# Fitting a minibinder to a putative gamma-glutamylcyclotransferase

This site poses a problem of mixed chemistry: exposed hydrophobic side chains lie among polar and charged ones, so a binder must cover the former while accommodating the latter. The target is a putative gamma-glutamylcyclotransferase from a Betaproteobacteria bacterium, possibly one domain of it. The binder has 69 residues and presents two helices joined by a loop.

Target sequence: MIVDQSETGGRINVFTYGSLMLSFVFQRVAGRCPESIEAILDDWRRVRVDNETFPAAVPADGERVRGILWLGLSAHEIARLDQFEGEHYRRVTVRVRDFSGEDYAAEVYQWSRTDGLINEPWDIDWFKTVGIKDFSSKYL

Starting binder: MPFDFAAMSRDELEAMLERLWDMILAILRSPDSSEEQRERLSRLWDLAEEVERELQRRGRRRRRHRTAV

The two are predicted to dock like this:
């Protein structure tokens, strides 16, 4: 029925591990909800950000982050994500793998500060039911 | 009893998803932070995710994945 985006030209993949894992959030930020699959980013960790409801990710040998790989974004959509993430994150290129083991190049937003992290795990289920209310009032 | 999507068209599922997202947004904008509201939010997320999965299953793929040139 809806046959949109047949020739979007988007070739940039983005791996998300926090609020942008939710399609509700992703659509509001990027303006579109691209095809997505579950994926794993090896040798990184996801932790809480001090006094915030959203997480950060940094390289960490031997650890891994399970998240969502969004497929086929345009440069314009990436620019919207860059603006949303702001100055505390740097976009870097990584390799992620899906559950079949297939490997993808993707962009990920790495925490760019030397401080502000709490070495505690961040929980997506907590975010969906508790943290998102404050998050949405501030950022959506 | 599982939700029966077989009786719903793609357009009906898309409309349902929009309504579910509207209901979620209404909860997010409400000052009510009760456990009851959090439980309702959780159920709405679960249902929205089920609708999204059904839309994907029905071939939301527009074509074989071909990288744009």
């Amino acid at each position: 029925m809806i046959v949109d985006q047949s020739e979007t030209g988007g070739r940039i993949n983005v791996f998300t591990y926090g609020s942008l894992m939710l399609s509700f959030v992703f659509q509001r930020v990027a303006g579109r909800c691209p095809e997505s699959i579950e994926a794993i980013l090896d040798d990184w960790r996801r932790v809480r950000v001090d006094n915030e409801t959203f997480p950060a990710a940094v390289p960490a040998d031997g650890e891994r982050v399970r998240g969502i790989l969004w497929l086929g974004l345009s440069a314009h959509e990436i620019a919207r994500l860059d603006q949303f993430e702001g100055e505390h994150y740097r976009r870097v290129t990584v390799r992620v793998r899906d559950f079949s083991g297939e490997d993808y190049a993707a962009e990920v937003y790495q925490w760019s500060r030397t401080d502000g992290l709490i070495n505690e795990p961040w929980d997506i289920d907590w975010f969906k039911t508790v943290g998102i209310k404050d998050f949405s009032s501030k950022y959506l | 009893m599982p939700f029966d999507f077989a009786a719903m068209s793609r357009d009906e599922l898309e409309a349902m998803l929009e309504r579910l997202w509207d209901m979620i947004l209404a909860i997010l904008r409400s000052p009510d932070s009760s456990e009851e509201q959090r439980e309702r939010l959780s159920r709405l997320w679960d249902l929205a995710e089920e609708v999204e999965r059904e839309l994907q299953r029905r071939g939301r793929r527009r074509r074989r994945h071909r990288t744009a040139v």

Nothing here has been made or measured; all structures and binding effects are computed. Each trial makes one replacement in the baseline, the best binder so far.

## 1. Asp11 to Tyr

The binder's Asp11, in the first helix, has no steady contact with the target. Does Asp11 to Tyr give the target a stronger partner?

Prediction: No, an equivalent one. Tyrosine finds no lasting contact either, so this position probably lies outside the interface.

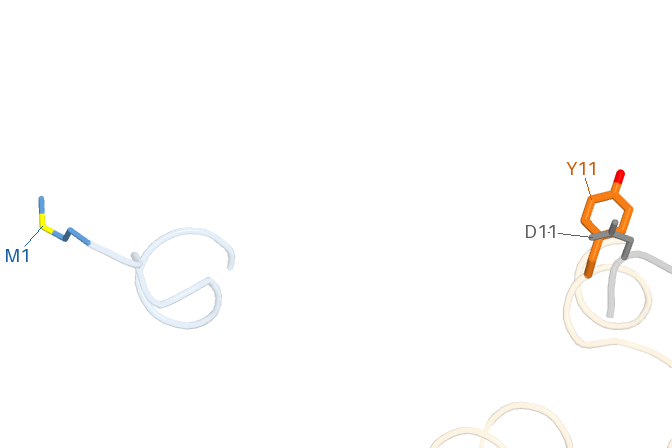
Asp11 to Tyr with the target's Met1, showing the old side chain in gray, the new one in orange and target residues in blue. In every panel, a dashed line is a polar contact in that particular model; a bond that most other predictions lack is treated as absent in the text.

## 2. Leu25 to Glu

Leu25, in the binder's first helix, packs against the target's Phe24. Should Leu25 to Glu be a priority for synthesis?

Prediction: Yes, binding rises, and this becomes the baseline. Glutamate still rests on Phe24 and adds a salt bridge to the target's Arg28, while the binder's Ile24 also gains contact with Phe24. Glutamate probably suits this spot because its methylene groups can lie against the ring while its carboxylate reaches the positive charge.

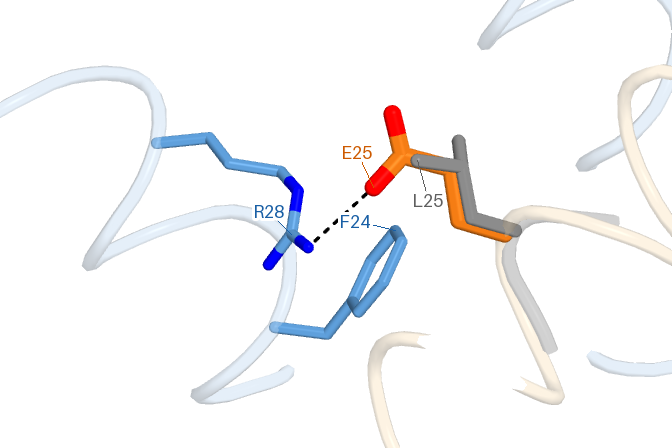
Leu25 to Glu, with the target's Phe24 and Arg28.

## 3. Glu49 to Lys

The binder's Glu49, in the second helix, forms a salt bridge with the target's Lys128. Compared with the baseline, does Glu49 to Lys improve binding?

Prediction: No, binding declines. The new lysine makes no steady contact. Elsewhere, the binder's Trp21 gains contacts with the target's Ser23 and Cys33, and its Arg38 with the target's Thr129. These apparently cannot offset trading a salt bridge for two nearby positive charges.

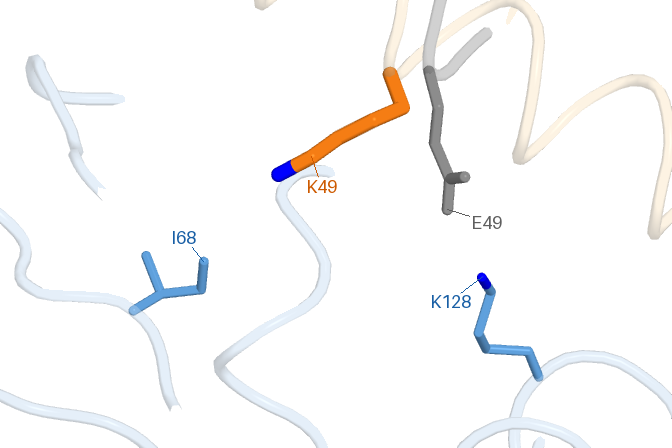
Glu49 to Lys, with the target's Ile68 and Lys128.

## 4. Gln56 to Asn

Gln56, in the binder's second helix, hydrogen-bonds to the backbone of the target's Ser36. Does Gln56 to Asn make a stronger partner?

Prediction: Yes, a stronger one, which becomes the baseline. Asparagine keeps the backbone bond, adds another hydrogen bond to Ser36, and packs against the target's Glu35 and Ser36. The shorter amide seems to fit this strand more snugly.

Other contacts shift too. The binder's Trp21 gains a hydrogen bond to the target's Ser23 and contact with its Cys33. The binder's Glu52 settles against Ser23, while its Trp45 loses contact with the target's Ile132.

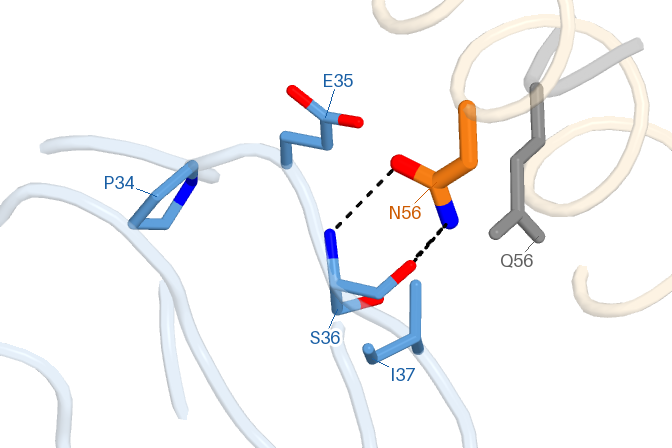
Gln56 to Asn, with the target's Pro34, Glu35, Ser36 and Ile37.

## 5. Trp45 to Asn

Trp45, in the binder's second helix, lies against the target's Leu22, Phe24 and Lys128 and hydrogen-bonds to the Lys128 backbone. Does Trp45 to Asn deserve priority?

Prediction: No, binding falls. Asparagine only grazes those residues and the target's Ile132. The binder's Leu41 shifts from the target's Thr129 to Ile132, and its Asp46 gains a salt bridge with Lys128. Even so, a small amide probably leaves too much hydrophobic surface uncovered.

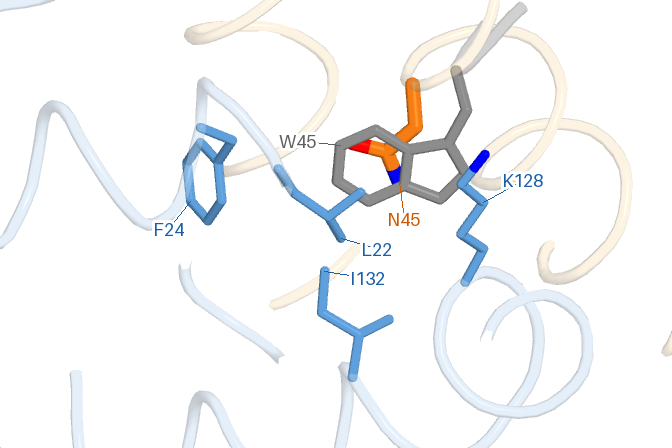
Trp45 to Asn, with the target's Leu22, Phe24, Lys128 and Ile132.

## 6. Arg38 to Tyr

The binder's Arg38, early in the second helix, rests against the target's Thr129. Does Arg38 to Tyr bind better than the baseline?

Prediction: No, binding declines sharply. No reliable bound arrangement emerges, so the cause is uncertain. A rigid ring may not fit where a flexible arginine does, or the positive charge may matter.

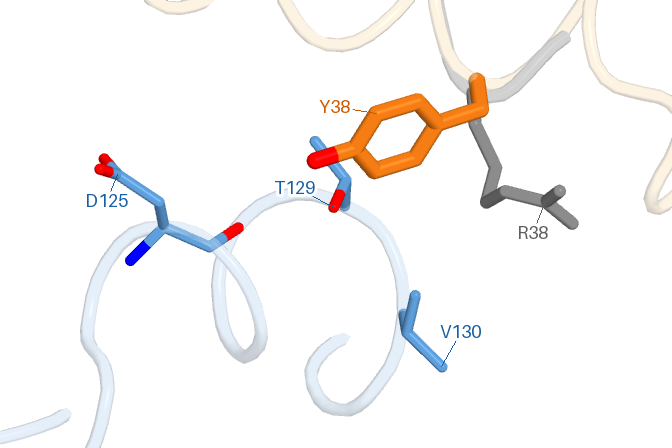
Arg38 to Tyr laid onto the baseline's pose, with the target's Asp125, Thr129 and Val130.

## 7. Trp45 to Arg

The baseline's Trp45 covers the target's Leu22, Phe24 and Lys128 and bonds to the Lys128 backbone. Does Trp45 to Arg give the target a stronger partner?

Prediction: No, a far weaker one, with no convincing placement on the target. Like asparagine, arginine lacks the broad indole face. It also brings positive charge near Lys128, which may explain the larger loss.

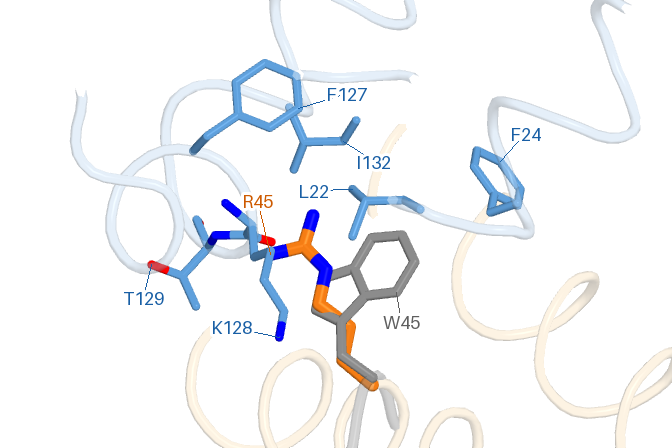
Trp45 to Arg laid onto the baseline's pose, with target residues including Leu22, Phe24, Lys128 and Ile132.

## 8. Glu52 to Asn

Glu52, in the binder's second helix, touches and hydrogen-bonds to the target's Ser23. Should Glu52 to Asn be prioritized?

Prediction: There is no particular reason to, as binding is about unchanged. Asparagine only brushes the target's Ser23, Cys33 and Ser36, and the binder's Glu49 loses its salt bridge with the target's Lys128. That bridge thus seems dispensable here, suggesting that repulsion contributes to the decline with Glu49 to Lys.

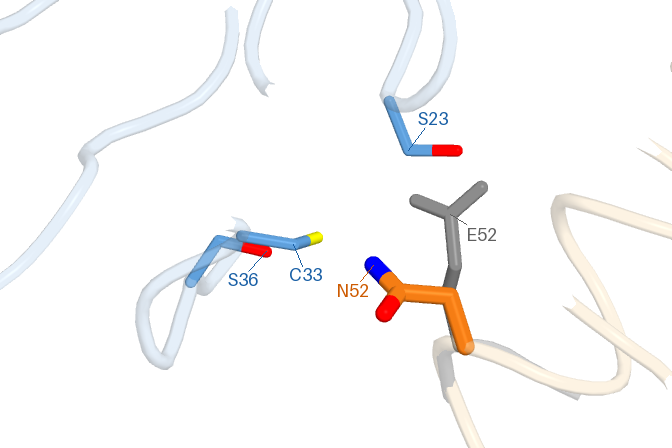
Glu52 to Asn, with the target's Ser23, Cys33 and Ser36.

## 9. Glu25 to Lys

The binder's Glu25 lies against the target's Phe24 and pairs with its Arg28. Is binding improved by Glu25 to Lys?

Prediction: No, it declines steeply, and the complex cannot be modelled with confidence. Lysine also has methylene groups to offer the ring, so the likely problem is its positive charge facing Arg28.

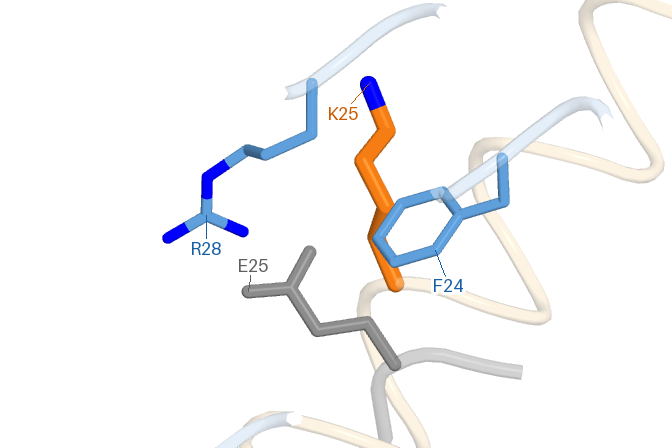
Glu25 to Lys, with the target's Phe24 and Arg28.

## 10. Leu17 to Ile

Leu17, in the binder's first helix, just grazes the target's Ser23. Is the Leu17 to Ile version a stronger partner?

Prediction: No, an equivalent one. Isoleucine has no steady target contact, and the original touch is probably too light to matter.

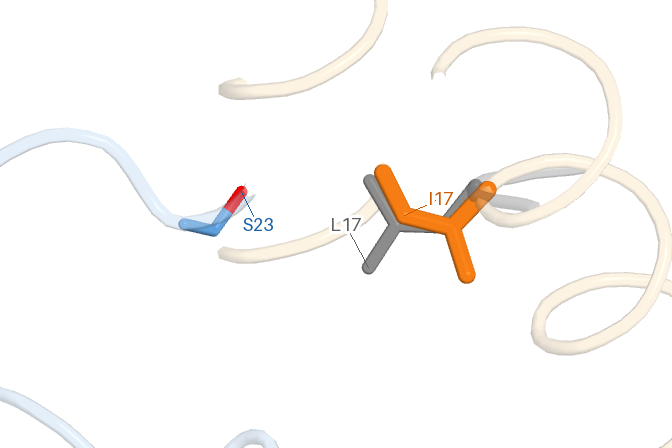
Leu17 to Ile, with the target's Ser23.

## 11. Ser33 to Lys

Ser33, in the binder's loop, makes faint contact with the target's Lys133. Should Ser33 to Lys move up the synthesis queue?

Prediction: No, binding falls greatly, and no dependable bound structure is found. So faint a contact does not explain the loss. The new charge may repel Lys133, or the replacement may disturb the loop, where the backbones of the binder's Ser30 and Asp32 hydrogen-bond to that lysine.

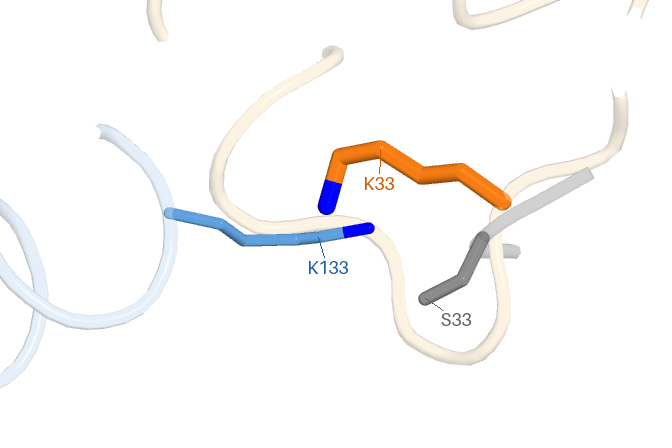
Ser33 to Lys laid onto the baseline's pose, with the target's Lys133.

## 12. Arg29 to Lys

Arg29, at the end of the binder's first helix, has no lasting contact with the target. Does Arg29 to Lys improve on the baseline's binding?

Prediction: No, binding is on a par. Lysine likewise makes no steady contact and preserves the charge, so the target probably encounters little difference.

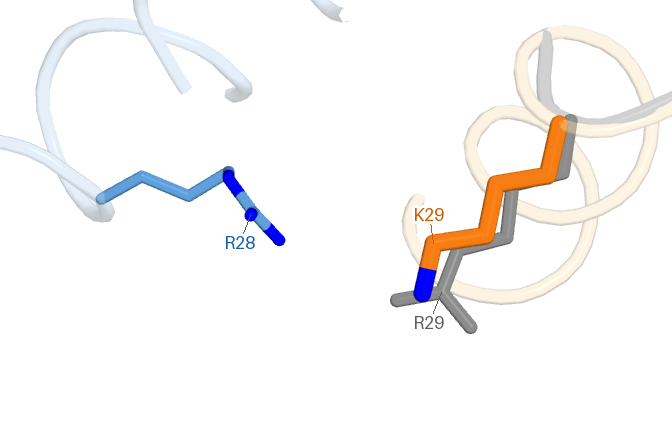
Arg29 to Lys, with the target's Arg28.

## 13. Arg60 to Ala

Arg60, in the binder's second helix, only skims the target's Glu35. Does Arg60 to Ala produce a stronger partner?

Prediction: No, a comparable one. Alanine also skims Glu35, while the binder's Asn56 stops packing against it. Despite the opposite charges, Arg60 forms no steady salt bridge with Glu35, which may be why it is expendable.

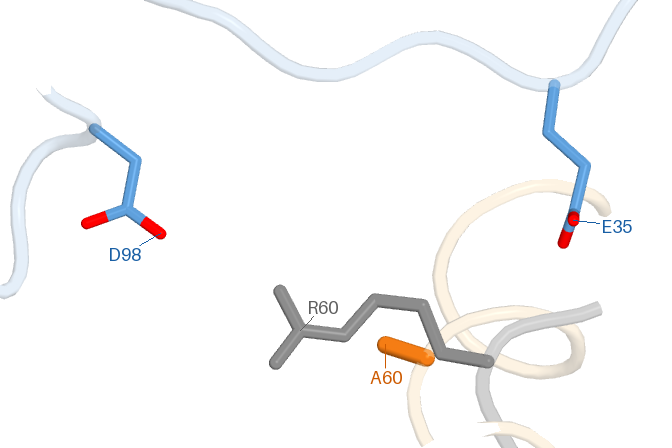
Arg60 to Ala, with the target's Glu35 and Asp98.

## 14. Glu25 to Arg

The baseline's Glu25 contacts the target's Phe24 and forms a salt bridge with its Arg28. Is Glu25 to Arg worth prioritizing?

Prediction: No, binding drops heavily, leaving no credible docked arrangement. Glutamate outperforms neutral leucine here, while both positive residues fare far worse than glutamate. That pattern points to the charge of Arg28 as the deciding influence.

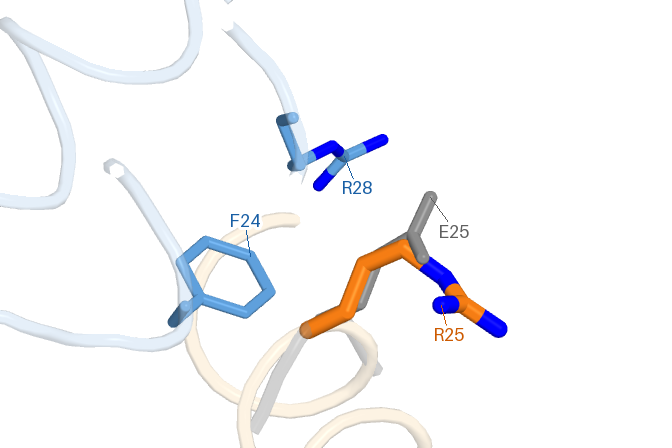
Glu25 to Arg laid onto the baseline's pose, with the target's Phe24 and Arg28.

## 15. Ile27 to Val

Ile27, in the binder's first helix, touches the target's Lys133 only lightly in the baseline. Does Ile27 to Val show improved binding?

Prediction: Yes, binding improves, and this becomes the baseline. Valine touches Lys133 just as lightly, and the binder's Asn56 loses its packing against the target's Glu35. The contacts do not explain the gain.

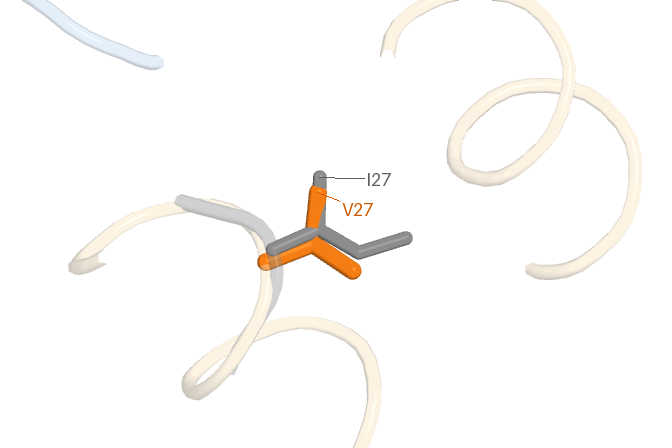
Ile27 to Val, with no target residue close enough to be drawn.

## 16. Trp45 to Asn

In the Val27 baseline, Trp45 still lies against the target's Leu22, Phe24 and Lys128 and bonds to the Lys128 backbone. Does Trp45 to Asn give a stronger partner in this setting?

Prediction: No, a weaker one. This time asparagine keeps the backbone hydrogen bond, but it again loses the packing. The bond alone appears unable to stand in for tryptophan's hydrophobic cover.

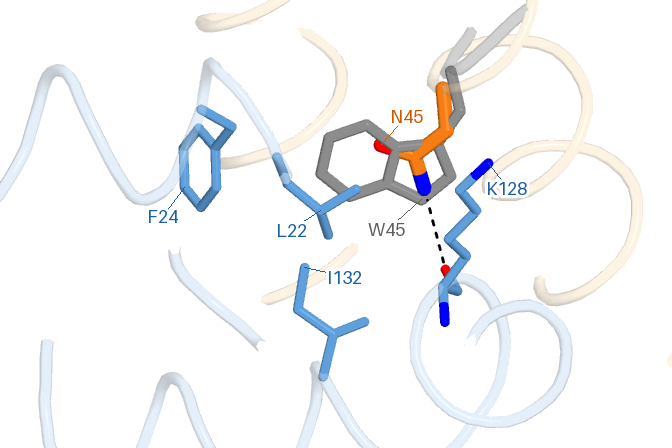
Trp45 to Asn, with the target's Leu22, Phe24, Lys128 and Ile132.

## The best design

The best design carries Leu25 to Glu, Ile27 to Val and Gln56 to Asn. It is predicted to bind far better than the starting binder, and its interface is modelled with confidence.

Final binder: MPFDFAAMSRDELEAMLERLWDMIEAVLRSPDSSEEQRERLSRLWDLAEEVERELNRRGRRRRRHRTAV

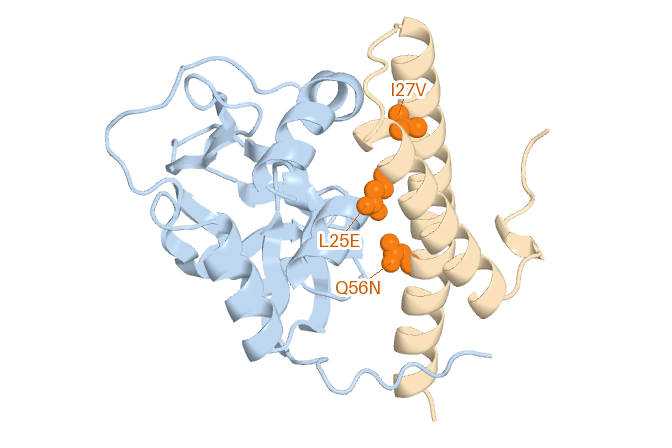
The whole final complex, with the target in pale blue, the binder in pale orange and the side chains that differ from the start as orange spheres.

## What this target wants

The predictions favor broad hydrophobic cover around the target's Phe24, supplied by the binder's Trp21, Ile24, Leu28 and Trp45. Of these, only Trp45 is varied, and it outperforms both polar alternatives.

Around that core, they favor glutamate at binder position 25 for the target's Arg28, glutamate over lysine at 49 for its Lys128, and a short amide at 56 for its Ser36. Valine is preferred to isoleucine at 27, for unclear reasons. The final model also has the binder's loop backbone bonded to the target's Lys133, its Arg38 and Leu41 against the target's Thr129, and its Arg63 paired with the target's Glu35.

The predictions disfavor positive side chains at binder positions 25, 33, 45 and 49, all near positively charged target residues, as well as tyrosine in place of Arg38. The replacements tried at 11, 17, 29, 52 and 60 make little predicted difference.